# Nanobody designs against UreG

The target is urease accessory protein UreG from Actinomycetes.

Target sequence: MPPHLIDGEPHDHAHDRPKRQRTPGEPLRIGIGGPVGSGKTALVAALCKQLREELSLAVLTNDIYTTEDADFLRRHAVLPDERITAVQTGGCPHTAIRDDITANLDAIDDLIAANPPLDLILVESGGDNLTATFSSGLIDVQIFVIDVAGGDKVPRKGGPGVTYSDLLVVNKTDLAPLVGADLGVMERDAAKVRQGRPTALISLTDDPAATPVLAWVREQLAAIAEADRHGAASGIAH

Starting nanobody, numbered sequentially: DVQLQASGGGSVQAGGSLRLSCVASQNISKFYLLGWYRQVPGSQRERVALIRLLRITYAGSVEGRFTISRDNAKNSIYLQMNNLKPEDSAVYYCRAAAVEDYWGQGTQVTVSS

Predicted complex (target, then binder):
């Protein structure tokens, strides 16, 4: 008798999902999510520009109806065209990164096969709201990007991306005076809901290199580098 | 806060060999990137050889002649340079990167024809 699936509405259990078990030598997969207009694609571009001379990296975008994010990255020449690909998600972009990740997994396999060896893959979510997060079966760690244009109450409202992302990025901090957002409030409220998970407040206008985010990414790379060498160096004499 | 001390440079005739060493003041297992770069006066510093994660890459001009390696127990990175050519003459710098990016002081390699 086949197992009976439990009927019910999808539950967002991003914090409860089993982590993907990364094998030594596989590229690190970083998810970059957040609402439309938060600056996700610009952040992806900044990271690519900063890392492309020292790492082999690729980008996978999840575009709703077009290839607009991939076209932006190609137009800005952040990587060779073969290192940038798009999954068109149609009307349900959060499903593609959370519930039915097959298209993203296939695209990742294609990127790896076409560009050996890869060190890092950046997976950008398509659209569109504060509740969309990446399946832990798709990515190793995830960044969630919000901005100050939504006001300084967004971190306090929480949600899976704000609460459980491995890094929260509050972008467009240069706009805070113009929109009446209090960055201190945003930072304090993020700290309350995130239970020690880091938050970076940035302006890609003022800091095009996204320095705090770049530092966090390098920290993730260093952690897997040590873990990978541990598995490869087993049995070496003292 | 991490110091890299490069050594092993010198003068050698074309076809000769040298072995460069770079000793770190801290454990090198924490770095995702270790490497050697070189610079001729008036030019930009260029990549020679990198260890990144589990992968090793070389500049095309040195592939097959140079070998990068590491010894975690000695906190050291090496560059074995064989079949040296006059165009390999440069100051060689080691690099280690994690959250922060560290460079050695350089060691001069001079290859005479």
């Amino acid at each position: 008798m086949p197992p009976h699936l439990i009927d019910g509405e999808p539950h967002d259990h991003a914090h409860d999902r089993p982590k993907r078990q990364r094998t030594p030598g596989e590229p690190l997969r970083i998810g970059i999510g957040g609402p439309v207009g938060s600056g996700k694609t610009a952040l992806v571009a900044a990271l690519c520009k900063q890392l492309r001379e020292e790492l082999s990296l690729a980008v996978l975008t999840n575009d709703i109806y077009t290839t607009e994010d991939a076209d932006f990255l190609r137009r800005h020449a952040v990587l060779p065209d073969e290192r940038i690909t798009a999954v068109q998600t149609g009307g349900c972009p959060h499903t593609a990164i959370r519930d039915d990740i097959t298209a993203n997994l296939d695209a990742i396999d294609d990127l790896i096969a076409a560009n050996p060896p890869l060190d890092l893959i950046l997976v950008e979510s398509g659209g569109d709201n504060l509740t969309a997060t990446f399946s832990s079966g798709l990515i190793d760690v995830q960044i969630f990007v919000i901005d100050v244009a939504g006001g300084d109450k967004v971190p306090r409202k929480g949600g899976p991306g704000v609460t459980y992302s491995d890094l929260l990025v509050v972008n467009k901090t240069d706009l805070a005076p113009l929109v009446g957002a209090d960055l201190g409030v945003m930072e304090r409220d993020a700290a309350k809901v995130r239970q020690g998970r880091p938050t970076a407040l940035i302006s890609l206008t003022d800091d095009p290199a996204a320095t705090p985010v770049l530092a966090w990414v390098r920290e993730q790379l260093a952690a897997i580098a040590e873990a990978d060498r541990h598995g490869a160096a087993s049995g070496i004499a003292h | 806060d991490v110091q890299l001390q490069a050594s092993g440079g010198g003068s050698v005739q074309a076809g000769g060999s040298l072995r460069l060493s770079c000793v770190a003041s801290q454990n090198i297992s924490k770095f995702y990137l270790l490497g050697w770069y070189r610079q001729v006066p008036g030019s930009q510093r260029e990549r020679v050889a990198l260890i990144r994660l589990l992968r090793i890459t070389y500049a095309g001009s040195v592939e097959g002649r140079f070998t990068i390696s590491r010894d975690n127990a000695k906190n050291s990175i090496y560059l074995q340079m064989n079949n040296l050519k006059p165009e390999d003459s440069a100051v060689y710098y080691c690099r280690a990167a994690a959250v922060e990016d560290y460079w050695g002081q350089g060691t001069q390699v001079t290859v005479s024809s």

All structures and binding effects here are computed, not measured.

## 1. Y32S

Problem: What is the predicted verdict on Y32S?

Solution: Strongly detrimental. The binder's Y32, in CDR1, hydrogen-bonds to target E54 and R218 and lies against both, as well as L55, L221 and A222. With serine, no reliable binding pose emerges, probably because it is too short to fill this site.

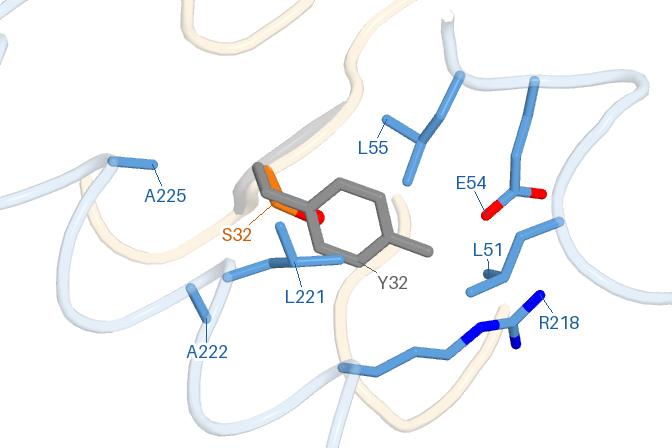
Y32S overlaid on the earlier pose near E54, R218 and L221, with the old side chain gray, the new one orange and target residues blue. In every panel, a dashed line is a polar contact in that particular model; the text goes by what most predictions agree on, which may be fewer bonds.

## 2. F31K

Problem: Is the F31K variant predicted to outperform the running best?

Solution: No, it falls far short. F31 in CDR1 hydrogen-bonds to target R229 through its backbone, while the lysine variant has no dependable pose. Lysine has the same backbone, so the cause may be the lost ring or the added positive charge near R229.

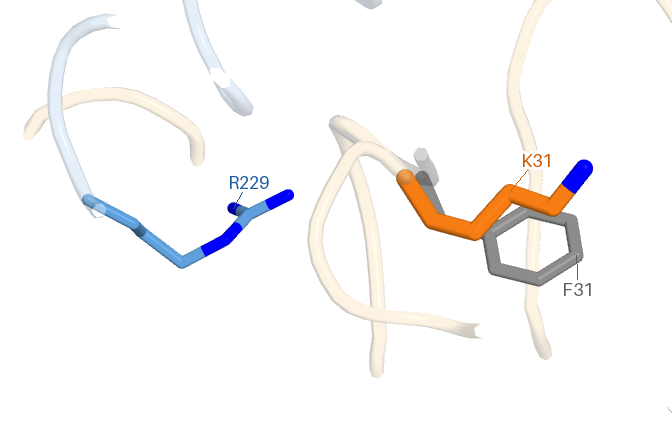
F31K overlaid on the earlier pose, with target R229.

## 3. R52M

Problem: What is the expected affinity change for R52M?

Solution: A large decrease. R52 in CDR2 rests against target L55 and D119 and forms a salt bridge with D119. The methionine variant cannot be placed confidently, so the contacts do not reveal whether charge or shape is responsible.

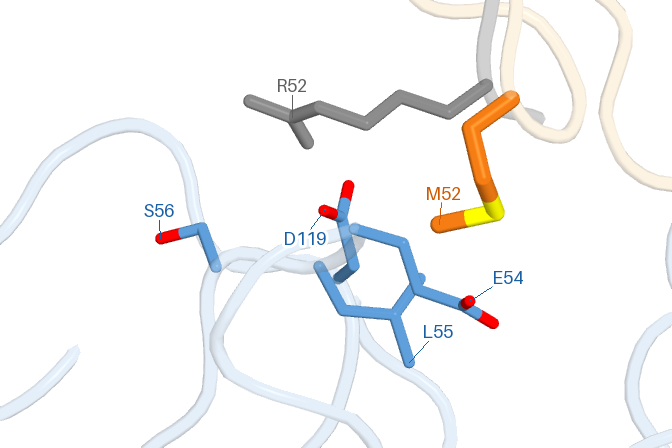
R52M beside target E54, L55, S56 and D119.

## 4. A98F

Problem: Does A98F show enhanced predicted affinity over the running best?

Solution: No, diminished. A98 in CDR3 only grazes target R218 and A222. Phenylalanine leaves the pose uncertain, perhaps because a ring has too little room beside this helix.

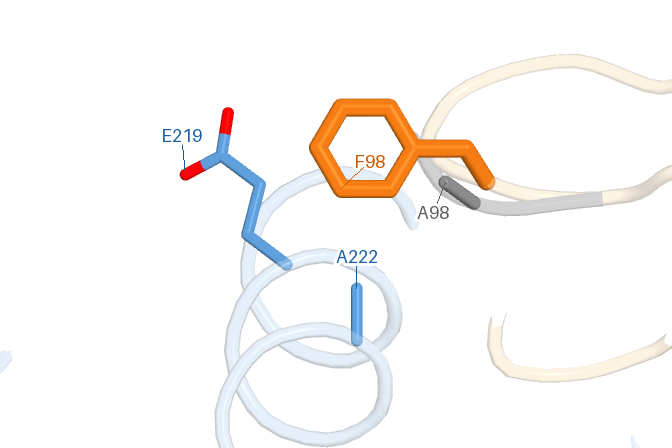
A98F with target E219 and A222.

## 5. A97I

Problem: Explain what A97I does to modelled binding.

Solution: It greatly enhances binding. A97 in CDR3 has no lasting target contact, whereas isoleucine reaches E54 and R218, plausibly filling a gap. The binder's R95 loses its salt bridge with E54 but also escapes the like charge of R218. This design becomes the running best.

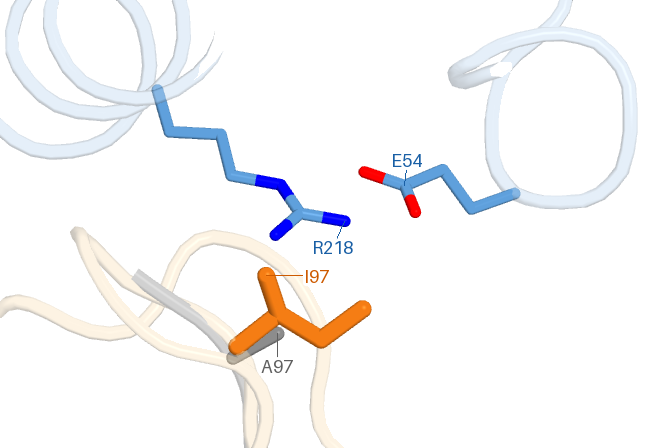
A97I with target E54 and R218.

## 6. F31V

Problem: What is the computed verdict on F31V?

Solution: Detrimental. In the running best, F31 only brushes target A225 and R229, as does valine. However, neighboring Y32 loses its packing against E54 and its hydrogen bond to R218, suggesting that the phenylalanine ring helps position CDR1.

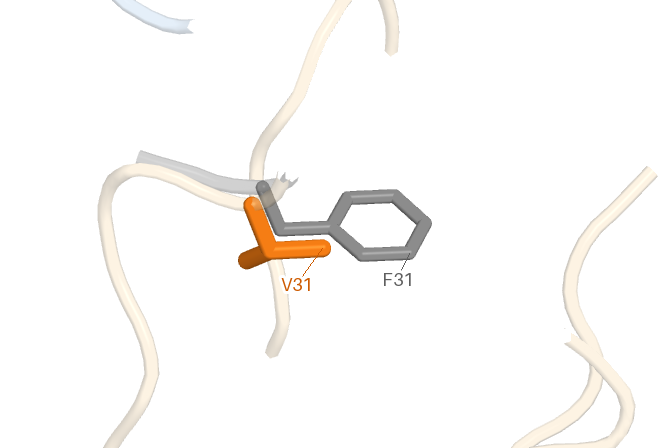
F31V, with no target residue near enough to draw.

## 7. F31P

Problem: Should the F31P variant outperform the running best at binding?

Solution: No, it is predicted to do far worse. The light contact with target A225 and R229 disappears, and Y32 loses the same interactions as with valine. Proline removes the ring and restricts the backbone, which may further distort the loop.

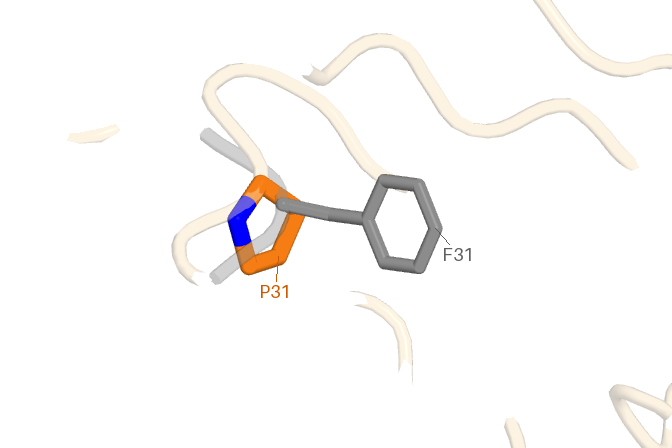
F31P, with the old binder overlaid on the new pose and no target residue within drawing range.

## 8. Y32S

Problem: With I97 in place, what affinity change is expected for Y32S?

Solution: A large decrease. Tyrosine's hydrogen bonds and broad contact between target E54 and A222 give way to an unreliable pose again. I97 also touches E54 and R218 but apparently cannot compensate.

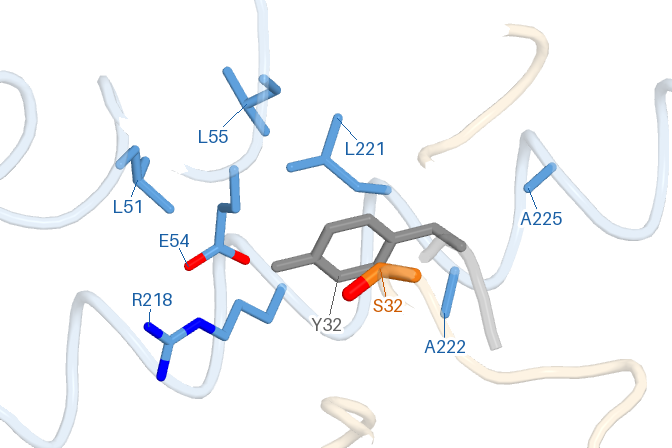
Y32S among target E54, L55, R218, L221 and A222.

## 9. L53N

Problem: Is affinity predicted to be enhanced by L53N?

Solution: No, diminished. L53 in CDR2 sits against target D119, I224 and A225. Asparagine keeps A225 and hydrogen-bonds to D228, but leaves D119 and I224. The binder also loses Y32's bond to R218 and R52's packing against D119. A polar gain seems not to repay the lost hydrophobic fit.

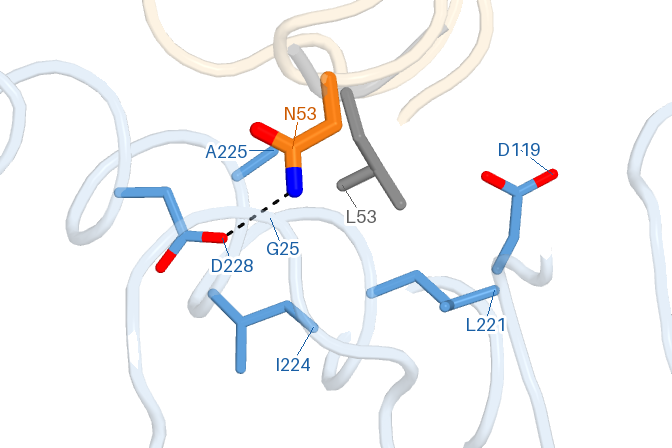
L53N near target D119, I224, A225 and D228.

## 10. A98S

Problem: Explain how A98S affects predicted binding.

Solution: It leaves binding about unchanged. Serine, like alanine, just skims target R218 and A222, while the binder's R95 comes near R218 again. A small side chain appears to be tolerated, and the running best keeps A98.

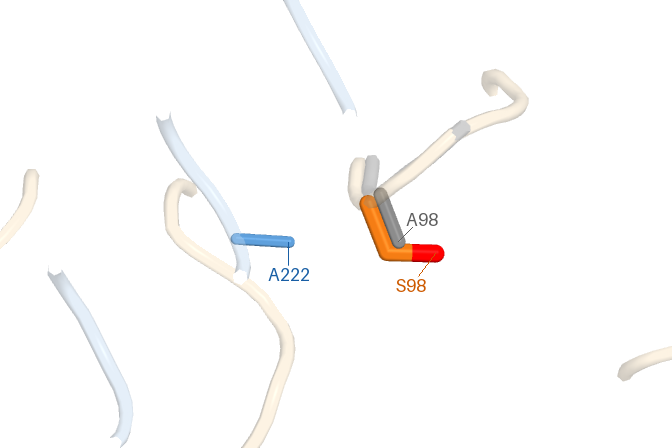
A98S beside target A222.

## 11. R52L

Problem: What verdict does the prediction give on R52L?

Solution: Beneficial. Leucine keeps contact with target L55 and D119 without the salt bridge. Elsewhere, the binder's D101 gains a salt bridge with R218, and R95 nears that arginine. Y32 loses packing against E54 and L55, and R55 loses its hydrogen bond to the G25 backbone.

Since methionine fared badly, albeit before A97I, leucine's branched shape may matter more than removing the charge. R52L is carried forward.

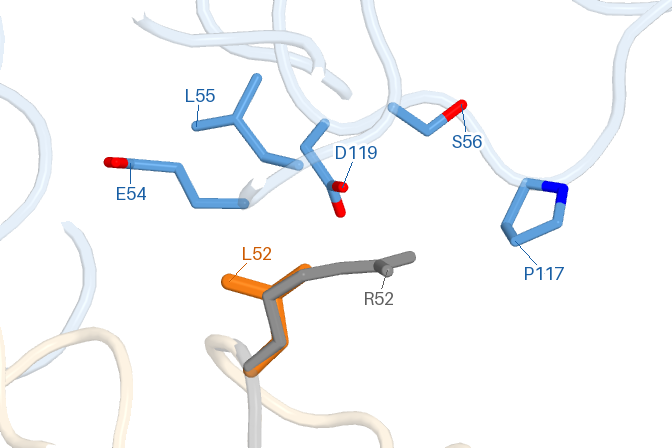
R52L near target L55, S56, P117 and D119.

## 12. S29N

Problem: Does the S29N variant outperform the running best in modelled binding?

Solution: Yes, it outperforms. Both residues at this CDR1 position hydrogen-bond to target R229 through the backbone, so the contacts do not explain the gain. S29N joins the running best.

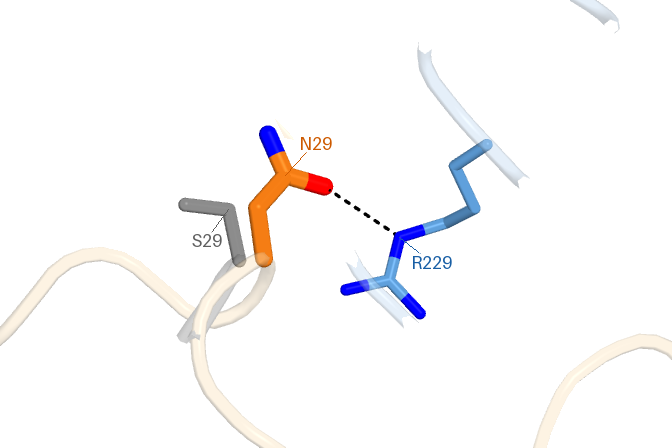
S29N with target R229.

## 13. N29F

Problem: What change in affinity is expected from N29F?

Solution: A decrease. Phenylalanine keeps the backbone bond to target R229 and adds contact with E226, R229 and H230, while the binder's R95 regains its salt bridge with E54. Yet I97 loses touch with E54, and V99 with A215. The ring may shift the binder at the expense of CDR3's fit. N29 stays.

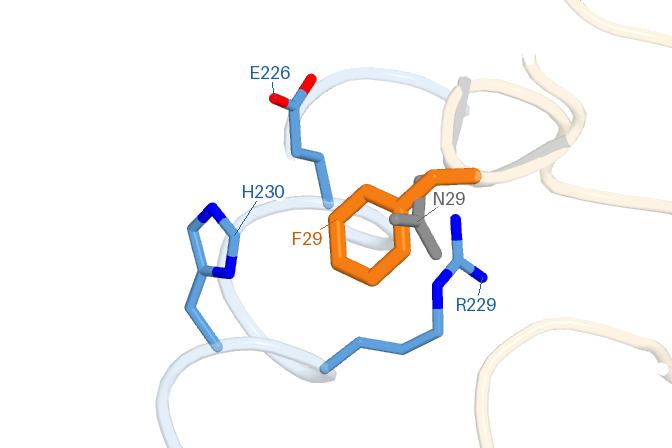
N29F with target E226, R229 and H230.

## 14. I97R

Problem: Does I97R show enhanced computed affinity over the running best?

Solution: Yes, enhanced. Isoleucine lies against target E54 and R218. Arginine keeps the R218 contact and forms a salt bridge with E54, as the binder's R95 now does too. These attractions seem to outweigh the like charge of R218, and the mutation is kept.

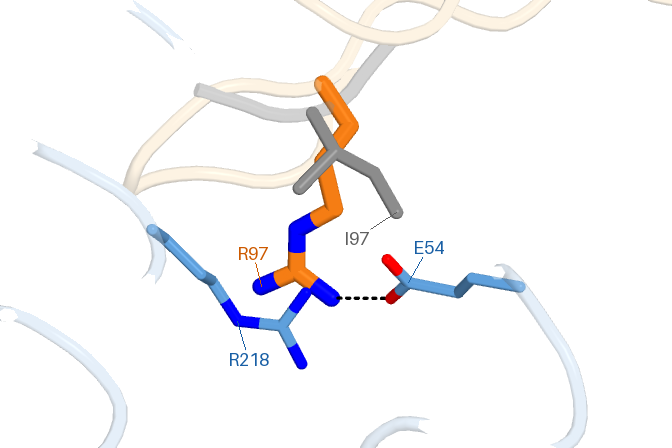
I97R with target E54 and R218.

## What this target wants

The best design is S29N+R52L+A97R, with a confident modelled interface and far better predicted binding than the start.

Final sequence: DVQLQASGGGSVQAGGSLRLSCVASQNINKFYLLGWYRQVPGSQRERVALILLLRITYAGSVEGRFTISRDNAKNSIYLQMNNLKPEDSAVYYCRARAVEDYWGQGTQVTVSS

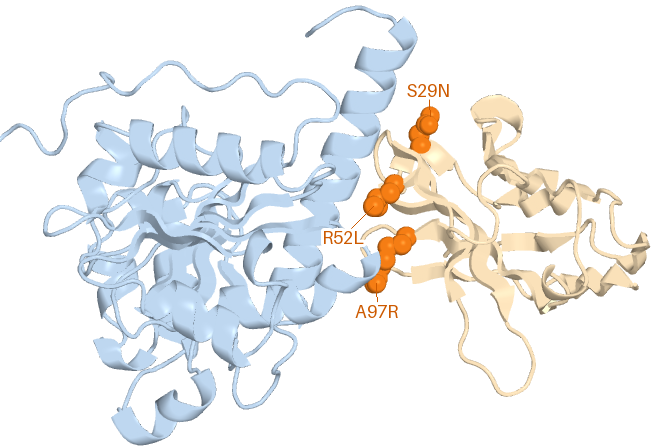
The final complex, with the target pale blue, the binder pale orange and the mutated side chains as orange spheres.

The predictions favor a binder that engages both E54 and the target helix spanning A215 to A232. Tyrosine at binder position 32 links them, bonding to E54 and R218 while lying against L221 and A222. Position 97 benefits from reaching the same charged pair, best with arginine, which joins R95 in salt-bridging E54.

In CDR2, the predictions favor leucine at 52, against target L55 and D119, and at 53, against I224 and A225. Binder L33, L54, R55 and V99 also contribute contacts but go untested. Phenylalanine is preferred at 31 despite little direct contact, asparagine at 29, and a small residue at 98.

The predictions argue against serine at 32, lysine, valine or proline at 31, methionine at 52, asparagine at 53, and phenylalanine at 29 or 98. A new contact can come with a worse design when others are lost.